# Side-chain chemistry at a nanobody interface with a Kordia DUF1508 protein

The site on the DUF1508 domain-containing protein from Kordia posed a mixed chemical problem. Its strands displayed aromatic rings among acidic and basic side chains, so a binder had to cover nonpolar surface without burying unpaired charges. All structures and outcomes below were computational predictions, and real binding may differ.

Target sequence: MKWKGNKKFKEFITEDGYHLKAEYFQESKYWWIVYKNGKVLYRATSDTEYASSLQTAQAKAQQRMIRHLKSSTS

Starting nanobody: QVQLQESGGGLVQAGGSLRLSCTTSGFTDDDYVLSWFRQAPGEEREFVGEIWVRDGFTRYADSVKGRFTISRDNAKNTFYLQMNSLKTEDTAVYYCARVPPGYISIYNLEYYDPWGQGTQVTVSS

Here is the predicted structure of the unmutated complex.
Amino acid sequence: MKWKGNKKFKEFITEDGYHLKAEYFQESKYWWIVYKNGKVLYRATSDTEYASSLQTAQAKAQQRMIRHLKSSTS
Amino acid sequence: QVQLQESGGGLVQAGGSLRLSCTTSGFTDDDYVLSWFRQAPGEEREFVGEIWVRDGFTRYADSVKGRFTISRDNAKNTFYLQMNSLKTEDTAVYYCARVPPGYISIYNLEYYDPWGQGTQVTVSS
Repeated sequence: MKWKGNKKFKEFITEDGYHLKAEYFQESKYWWIVYKNGKVLYRATSDTEYASSLQTAQAKAQQRMIRHLKSSTS
Repeated sequence: QVQLQESGGGLVQAGGSLRLSCTTSGFTDDDYVLSWFRQAPGEEREFVGEIWVRDGFTRYADSVKGRFTISRDNAKNTFYLQMNSLKTEDTAVYYCARVPPGYISIYNLEYYDPWGQGTQVTVSS
């Protein structure tokens, strides 16, 4: 799995239609969001959901994708 | 044709309030994000706040959180930016812009379309 971008933002698109984004928002806040087929599955919605690093935001987005994958295949 | 137009800018003293309007035309659905950005001289456009129109979720930059509020009128063709407790650092040209939810980004503004022409807000001390 390879994320594309730079030190301020990363995105990851899967062949089956997931689109993950992680990006710097402000100070030490990193925003993250998960799409499936152009529809938002989950987004960070509050200060408590922002990540403290780009890597953590990427991990949070991946975790939500994996959770959705498991629920849709079970 | 999809269009946005800002209005309501002007000169106000610090501590004062202004309400900006963003009037929409040609929009066919509610599946978009309406964002406010601002730009001071010599700076890049800075995110101010956004409203996710389908569900009403709002998000604000920390510098304006608690002072600025985004809302939409009952006719659904005008968005407002209510600016309270204004500071001199709020001086800028304010823009509204639309983006599909799948393309939202404060760093890649390529898919923000349309943009308004901007309205000047000047906060004096």

Numbering is sequential along each chain; unless otherwise labelled, residues numbered up to 50 are the target's and higher ones the binder's. Each mutant was built from, and compared with, the best design so far, termed the reference.

## Arginine 54 to serine and proline 101 to leucine

Arg54, in the CDR2 loop, lay near the target's like-charged Lys39, while the backbone of Pro101, in CDR3, hydrogen-bonded to Tyr35. Per the model, the substitutions probably boosted affinity, and both entered the reference. Ser54 made no steady contact and Leu101 kept the backbone bond. Reduced repulsion may have helped, although neither substitution was tested alone.

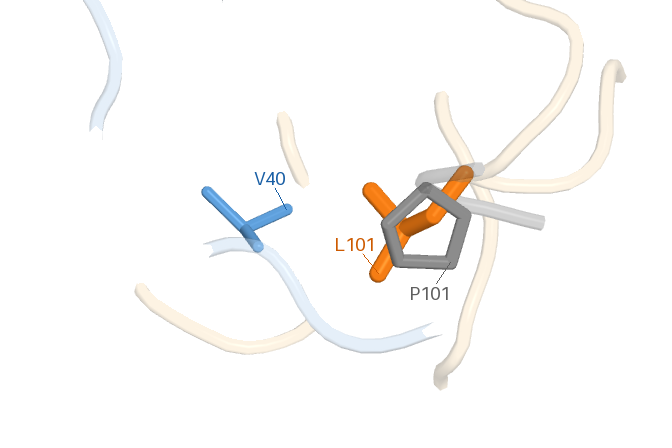
Proline 101 to leucine beside Val40, with the old side chain gray, the new orange and the target blue. Here and below, any dashes link polar atoms that lie close in one sampled model; the description keeps to bonds found in a majority of the models.

## Serine 105 to lysine

Ser105, in CDR3, hydrogen-bonded to target Glu23. In predicted binding, the advantage went to the reference. Lys105 rested against Phe9 instead of pairing with Glu23, and Ile104 lost its backbone bond to Lys21, suggesting a disturbed loop.

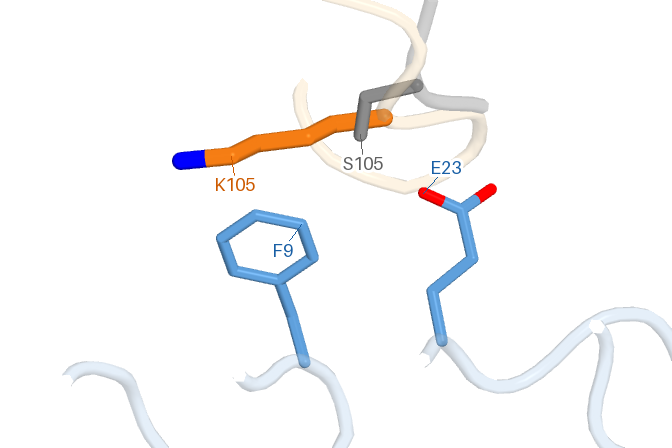
Serine 105 to lysine, with target Phe9 and Glu23.

## Glycine 102 to leucine, isoleucine 104 to valine, serine 105 to asparagine and tyrosine 111 to lysine

Within CDR3, Gly102 and Ile104 made backbone bonds to target Lys21, Ile104 touched Trp31, Ser105 bonded to Glu23, and Tyr111 had no steady partner. Owing to these substitutions, the modelled complex strengthened, and this mutant became the reference. Leu102 covered His19, Tyr35 and Gly38, both Lys21 bonds survived, and binder Arg59 gained a salt bridge to Glu23, which Asn105 only grazed. The added packing and charge pairing were plausible causes, but no single substitution could be credited.

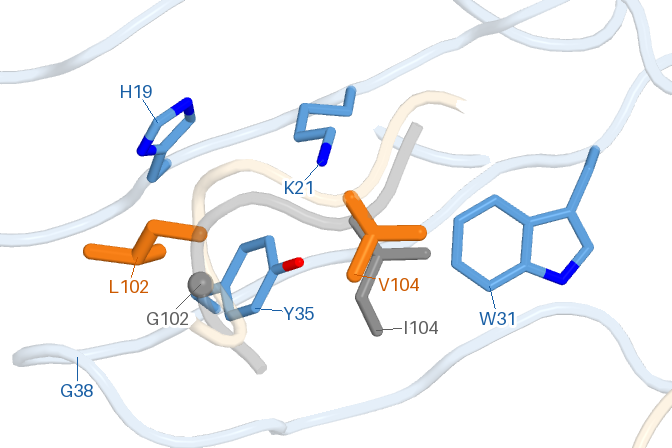
Glycine 102 to leucine and isoleucine 104 to valine, with target His19, Lys21, Trp31 and Tyr35.

## Leucine 102 to valine, valine 104 to isoleucine, asparagine 105 to serine and tyrosine 107 to phenylalanine

Leu102 covered the target's Tyr35 patch, Val104 bonded to Lys21 and Asn105 grazed Glu23; Tyr107, also in CDR3, touched Tyr24 and bonded to the Phe25 backbone. According to the model, this set probably lowered affinity. Ile104 and Ser105 recovered their earlier contacts, but Val102 missed His19, Phe107 lacked the hydrogen bond, and the Arg59 salt bridge disappeared. These losses apparently outweighed the gains.

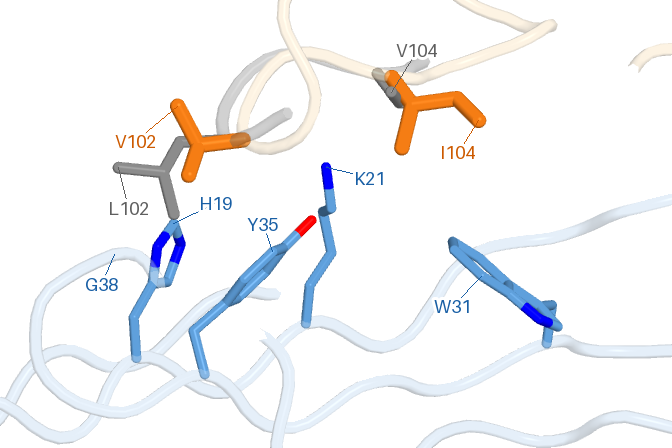
Leucine 102 to valine and valine 104 to isoleucine, with target His19, Trp31 and Tyr35.

## Arginine 59 to lysine, valine 104 to isoleucine, asparagine 105 to isoleucine and isoleucine 106 to methionine

Arg59, in CDR2, paired with target Glu23 and lay against Phe25 and Trp31, while residues 104 to 106 ran along Lys21, Glu23 and Phe25. The predicted advantage lay heavily with the reference. The mutant could not be placed reliably, leaving the cause unresolved, although lysine lacks the flat guanidinium group that suits aromatic neighbours.

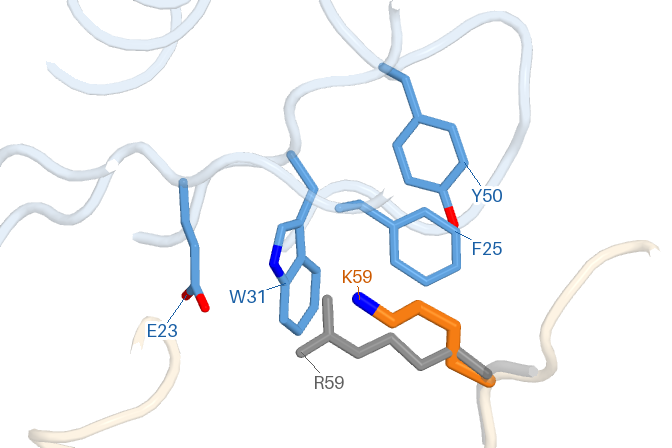
Arginine 59 to lysine, with target Glu23, Phe25 and Trp31.

## Phenylalanine 57 to tryptophan, leucine 102 to proline, isoleucine 106 to threonine and tyrosine 107 to phenylalanine

Phe57, in CDR2, touched target Arg43, while Leu102, Ile106 and Tyr107 met Tyr35, Phe25 and Tyr24, respectively. With these substitutions, the computed complex weakened. Trp57 added Thr45, but Pro102 kept only its backbone bond, Thr106 made little contact and the Arg59 salt bridge broke. Poorer nonpolar coverage probably contributed.

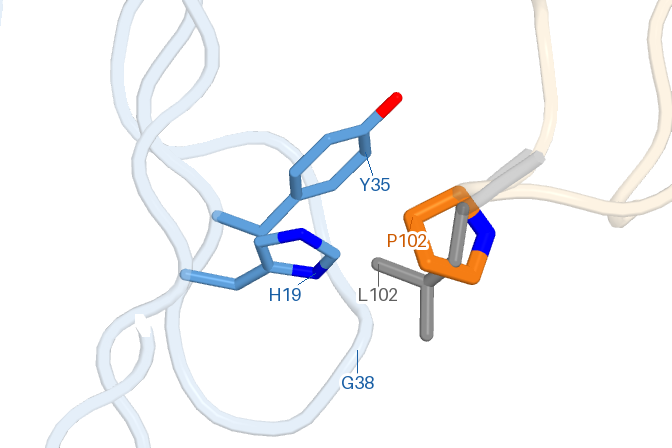
Leucine 102 to proline, with target His19, Tyr35 and Gly38.

## Asparagine 105 to leucine and tyrosine 107 to proline

Asn105 skimmed target Phe9 and Glu23, and Tyr107 engaged Tyr24 and the Phe25 backbone. Per the model, the pair probably lowered affinity sharply. Both new residues settled against Glu23, perhaps shielding its charge from water without offering a hydrogen bond.

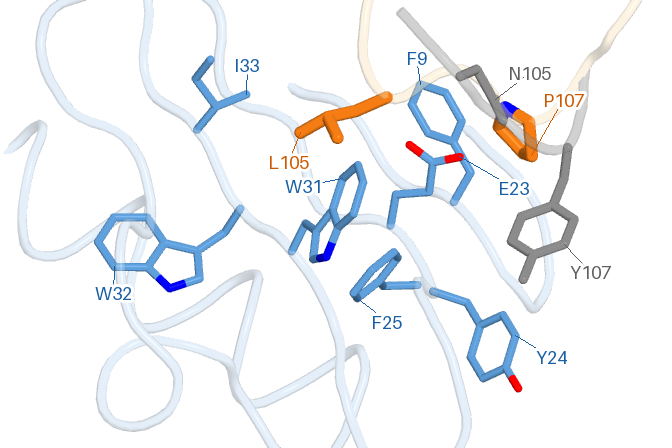
Asparagine 105 to leucine and tyrosine 107 to proline, with target Glu23, Tyr24 and Phe25.

## Valine 104 to tryptophan and isoleucine 106 to tryptophan

The Val104 backbone bonded to target Lys21, and Ile106 touched Phe25. Predicted binding favored the reference by a wide margin. Both tryptophans reached Trp31, but Arg59 lost Glu23, suggesting that the large rings crowded the arginine.

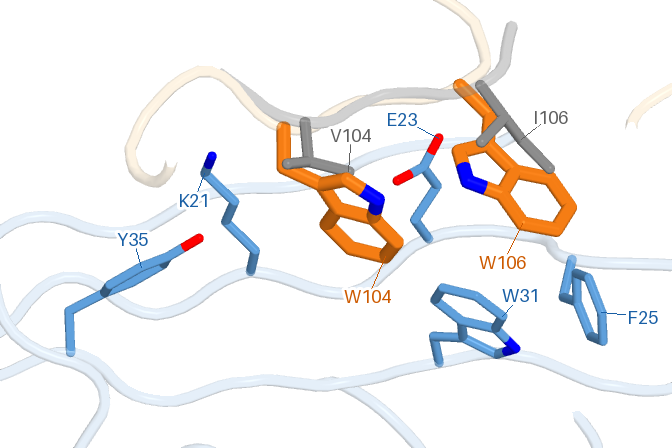
Valine 104 and isoleucine 106 to tryptophan, with target Glu23, Phe25 and Trp31.

## Aspartate 55 to tryptophan and leucine 101 to alanine

Asp55, in CDR2, formed a salt bridge with target Arg43, and the Leu101 backbone bonded to Tyr35. Owing to this pair, the modelled complex weakened greatly. No dependable arrangement emerged; removing the acidic partner of Arg43 was one possible cause.

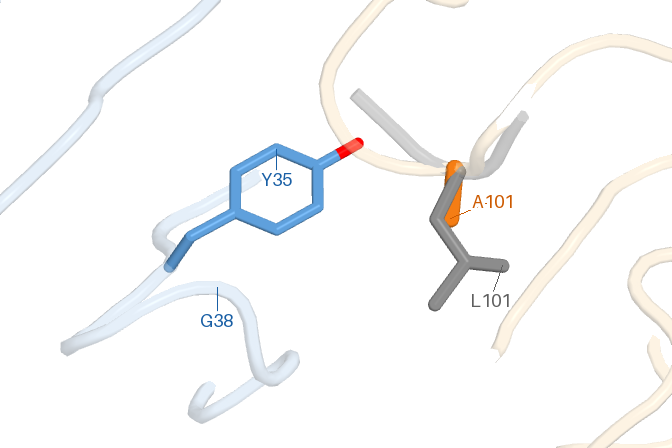
Leucine 101 to alanine, with target Tyr35 and Gly38.

## Aspartate 55 to glutamine, phenylalanine 57 to tryptophan, valine 104 to tyrosine and tyrosine 107 to phenylalanine

Asp55 and Phe57 held target Arg43, Val104 bonded to Lys21, and Tyr107 met Tyr24 and Phe25. The model indicated that these substitutions probably reduced affinity severely. The new contacts were too uncertain to separate lost charge from added bulk.

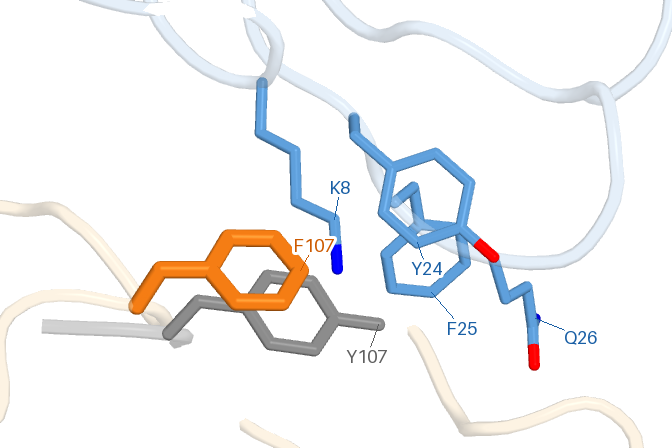
Tyrosine 107 to phenylalanine, with target Lys8, Tyr24 and Phe25.

## Aspartate 31 to asparagine, valine 104 to glycine, asparagine 105 to histidine and tyrosine 107 to asparagine

Binder Asp31, in CDR1, had no lasting contact; Val104 bonded to target Lys21, Asn105 brushed Phe9 and Glu23, and Tyr107 engaged Tyr24 and Phe25. Predicted binding was roughly a tie, and the reference was retained. Gly104 preserved the backbone bond, His105 lay against Phe9 and Glu23, and Asn107 bonded to the Tyr24 backbone. Glycine's flexibility may have offset gains elsewhere.

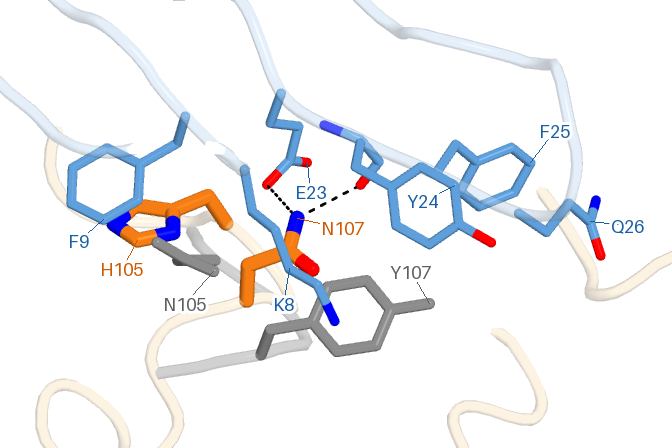
Asparagine 105 to histidine and tyrosine 107 to asparagine, with target Phe9, Glu23 and Tyr24.

## Phenylalanine 57 to glutamate, valine 104 to glutamate, asparagine 105 to tyrosine and isoleucine 106 to leucine

Phe57 rested on target Arg43, and residues 104 to 106 followed the strand from Lys21 to Phe25. These substitutions left the computed complex much weaker. Its geometry was unreliable, though carboxylates may have been costly beside nonpolar surface.

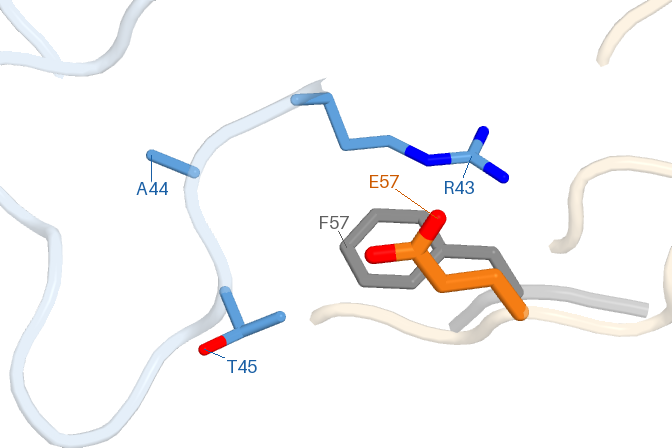
Phenylalanine 57 to glutamate, overlaid on the reference pose, with target Arg43, Ala44 and Thr45.

## Arginine 59 to glutamate

Arg59 bridged to target Glu23 while contacting Phe25 and Trp31. Per the model, this substitution alone probably lowered affinity greatly. No trustworthy placement resulted, but the charge reversal presumably replaced attraction to Glu23 with repulsion and sacrificed aromatic packing.

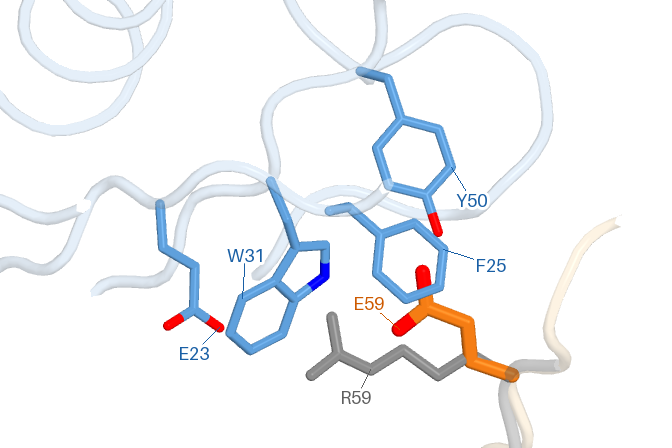
Arginine 59 to glutamate, overlaid on the reference pose, with target Glu23, Phe25 and Trp31.

## Tryptophan 52 to glutamine, arginine 59 to phenylalanine, leucine 102 to tyrosine and tyrosine 103 to tryptophan

Trp52, in CDR2, spanned target Trp31, Ile33, Tyr35 and Val40. Arg59 paired with Glu23, Leu102 covered the Tyr35 patch, and Tyr103 scarcely reached Lys21. The reference held a large predicted advantage. New contacts could not be assigned, but losing both a broad ring and a paired charge was a plausible explanation.

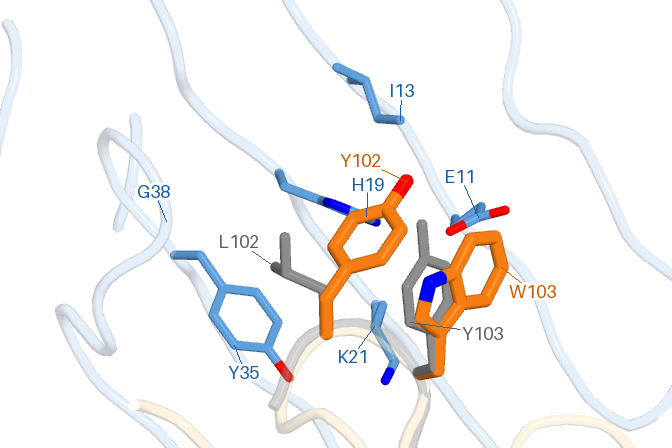
Leucine 102 to tyrosine and tyrosine 103 to tryptophan, overlaid on the reference pose, with target His19, Lys21 and Tyr35.

## Tyrosine 107 to asparagine

Tyr107 lay against target Tyr24 and bonded to the Phe25 backbone. Owing to this substitution, the modelled complex strengthened, and the mutant became the reference. Asn107 touched Lys8 and Tyr24 and hydrogen-bonded to both backbones, while Ile106 regained its backbone bond to Glu23. The compact amide probably fitted the target's main chain better, outweighing the lost contacts of Leu102 with His19 and Tyr60 with Gln26. Accompanying substitutions had apparently masked this benefit in the earlier tie.

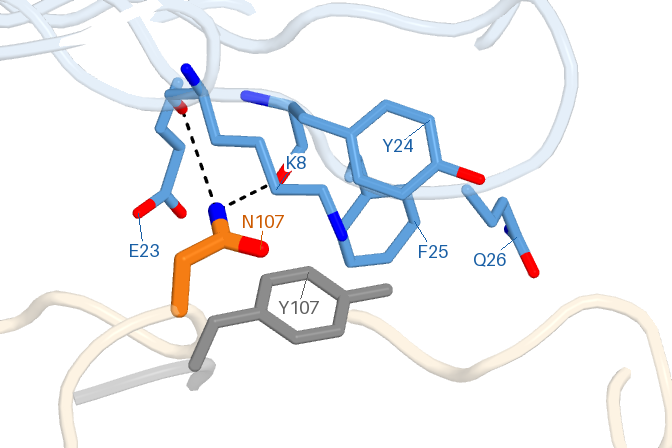
Tyrosine 107 to asparagine, with target Lys8, Glu23 and Tyr24.

## Aspartate 55 to leucine, arginine 59 to histidine, leucine 102 to tyrosine and isoleucine 106 to arginine

Asp55 and Arg59 paired with target Arg43 and Glu23, while Leu102 and Ile106 covered Tyr35 and Phe25. According to the model, affinity probably fell steeply. The binding geometry remained uncertain, but removing both CDR2 salt bridges may have contributed.

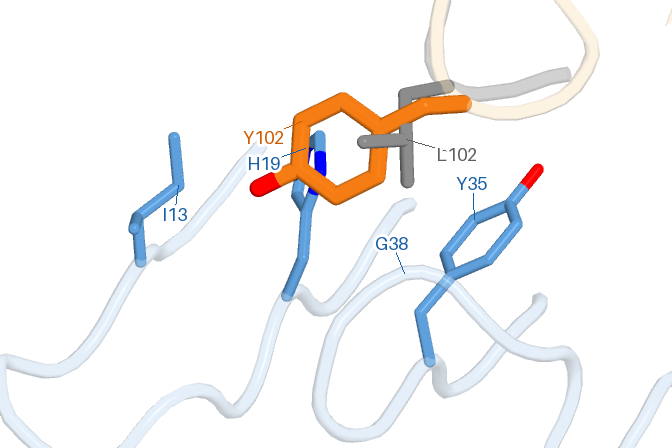
Leucine 102 to tyrosine, with target His19, Tyr35 and Gly38.

## Aspartate 55 to arginine, phenylalanine 57 to leucine, arginine 59 to tyrosine and leucine 101 to asparagine

Asp55 and Phe57 engaged target Arg43, Arg59 paired with Glu23, and Leu101 touched Tyr35 and Val40. The predicted advantage went strongly to the reference. Arg55 bonded to the Val40 backbone, Leu57 disengaged, Tyr59 met Trp31, Arg43 and Thr45, and Asn101 kept only its backbone bond. A new salt bridge from binder Glu50 to Arg43 apparently could not compensate for those lost.

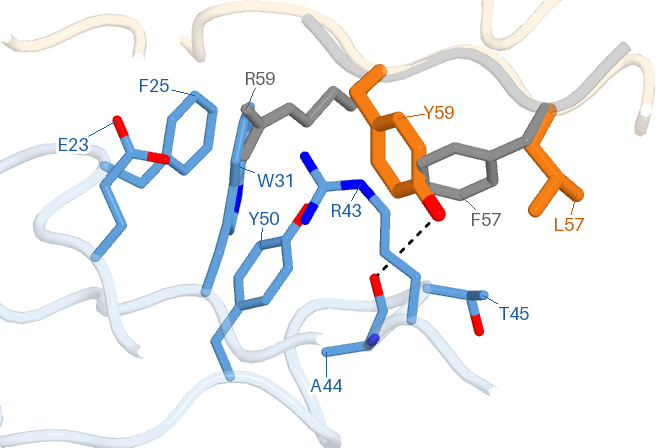
Arginine 59 to tyrosine and phenylalanine 57 to leucine, with target Glu23, Trp31, Arg43 and Thr45.

## What the predictions favored

The best design carried Ser54, Leu101, Leu102, Val104, Asn105, Asn107 and Lys111. It was predicted to bind far better than the starting nanobody, with moderate confidence in its interface.

Final sequence: QVQLQESGGGLVQAGGSLRLSCTTSGFTDDDYVLSWFRQAPGEEREFVGEIWVSDGFTRYADSVKGRFTISRDNAKNTFYLQMNSLKTEDTAVYYCARVPLLYVNINNLEKYDPWGQGTQVTVSS

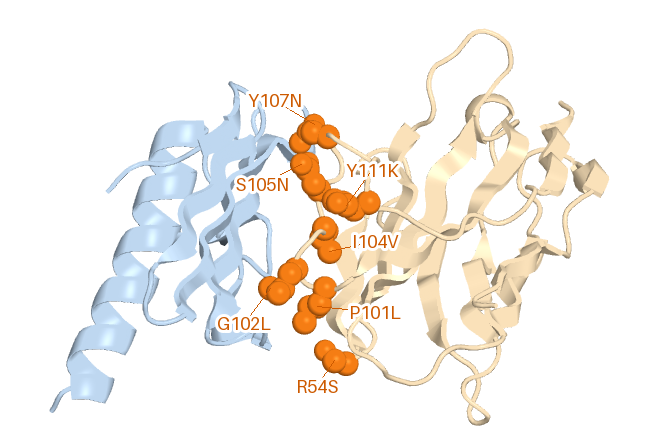
The final complex, with the target pale blue, the binder pale orange and substituted side chains as orange spheres.

In CDR2, the predictions favored complementary charges beside aromatic rings: arginine at 59 for target Glu23, aspartate at 55 and phenylalanine at 57 for Arg43, and tryptophan at 52 across the nonpolar patch. Of these, only Arg59 was tested alone. The binder's framework added Phe47 against target Phe25, and salt bridges from Asp62 and Lys65 to target Lys29 and Asp47.

In CDR3, they favored moderately sized aliphatic residues at 101, 102, 104 and 106, with backbone bonds to target Tyr35, Lys21 and Glu23, and a small amide at 107 for the Lys8 and Tyr24 backbones. They disfavored glutamate at 59, lysine at 105, and combinations that removed the CDR2 salt bridges, put large rings at 104 and 106, or introduced proline at 102 or 107.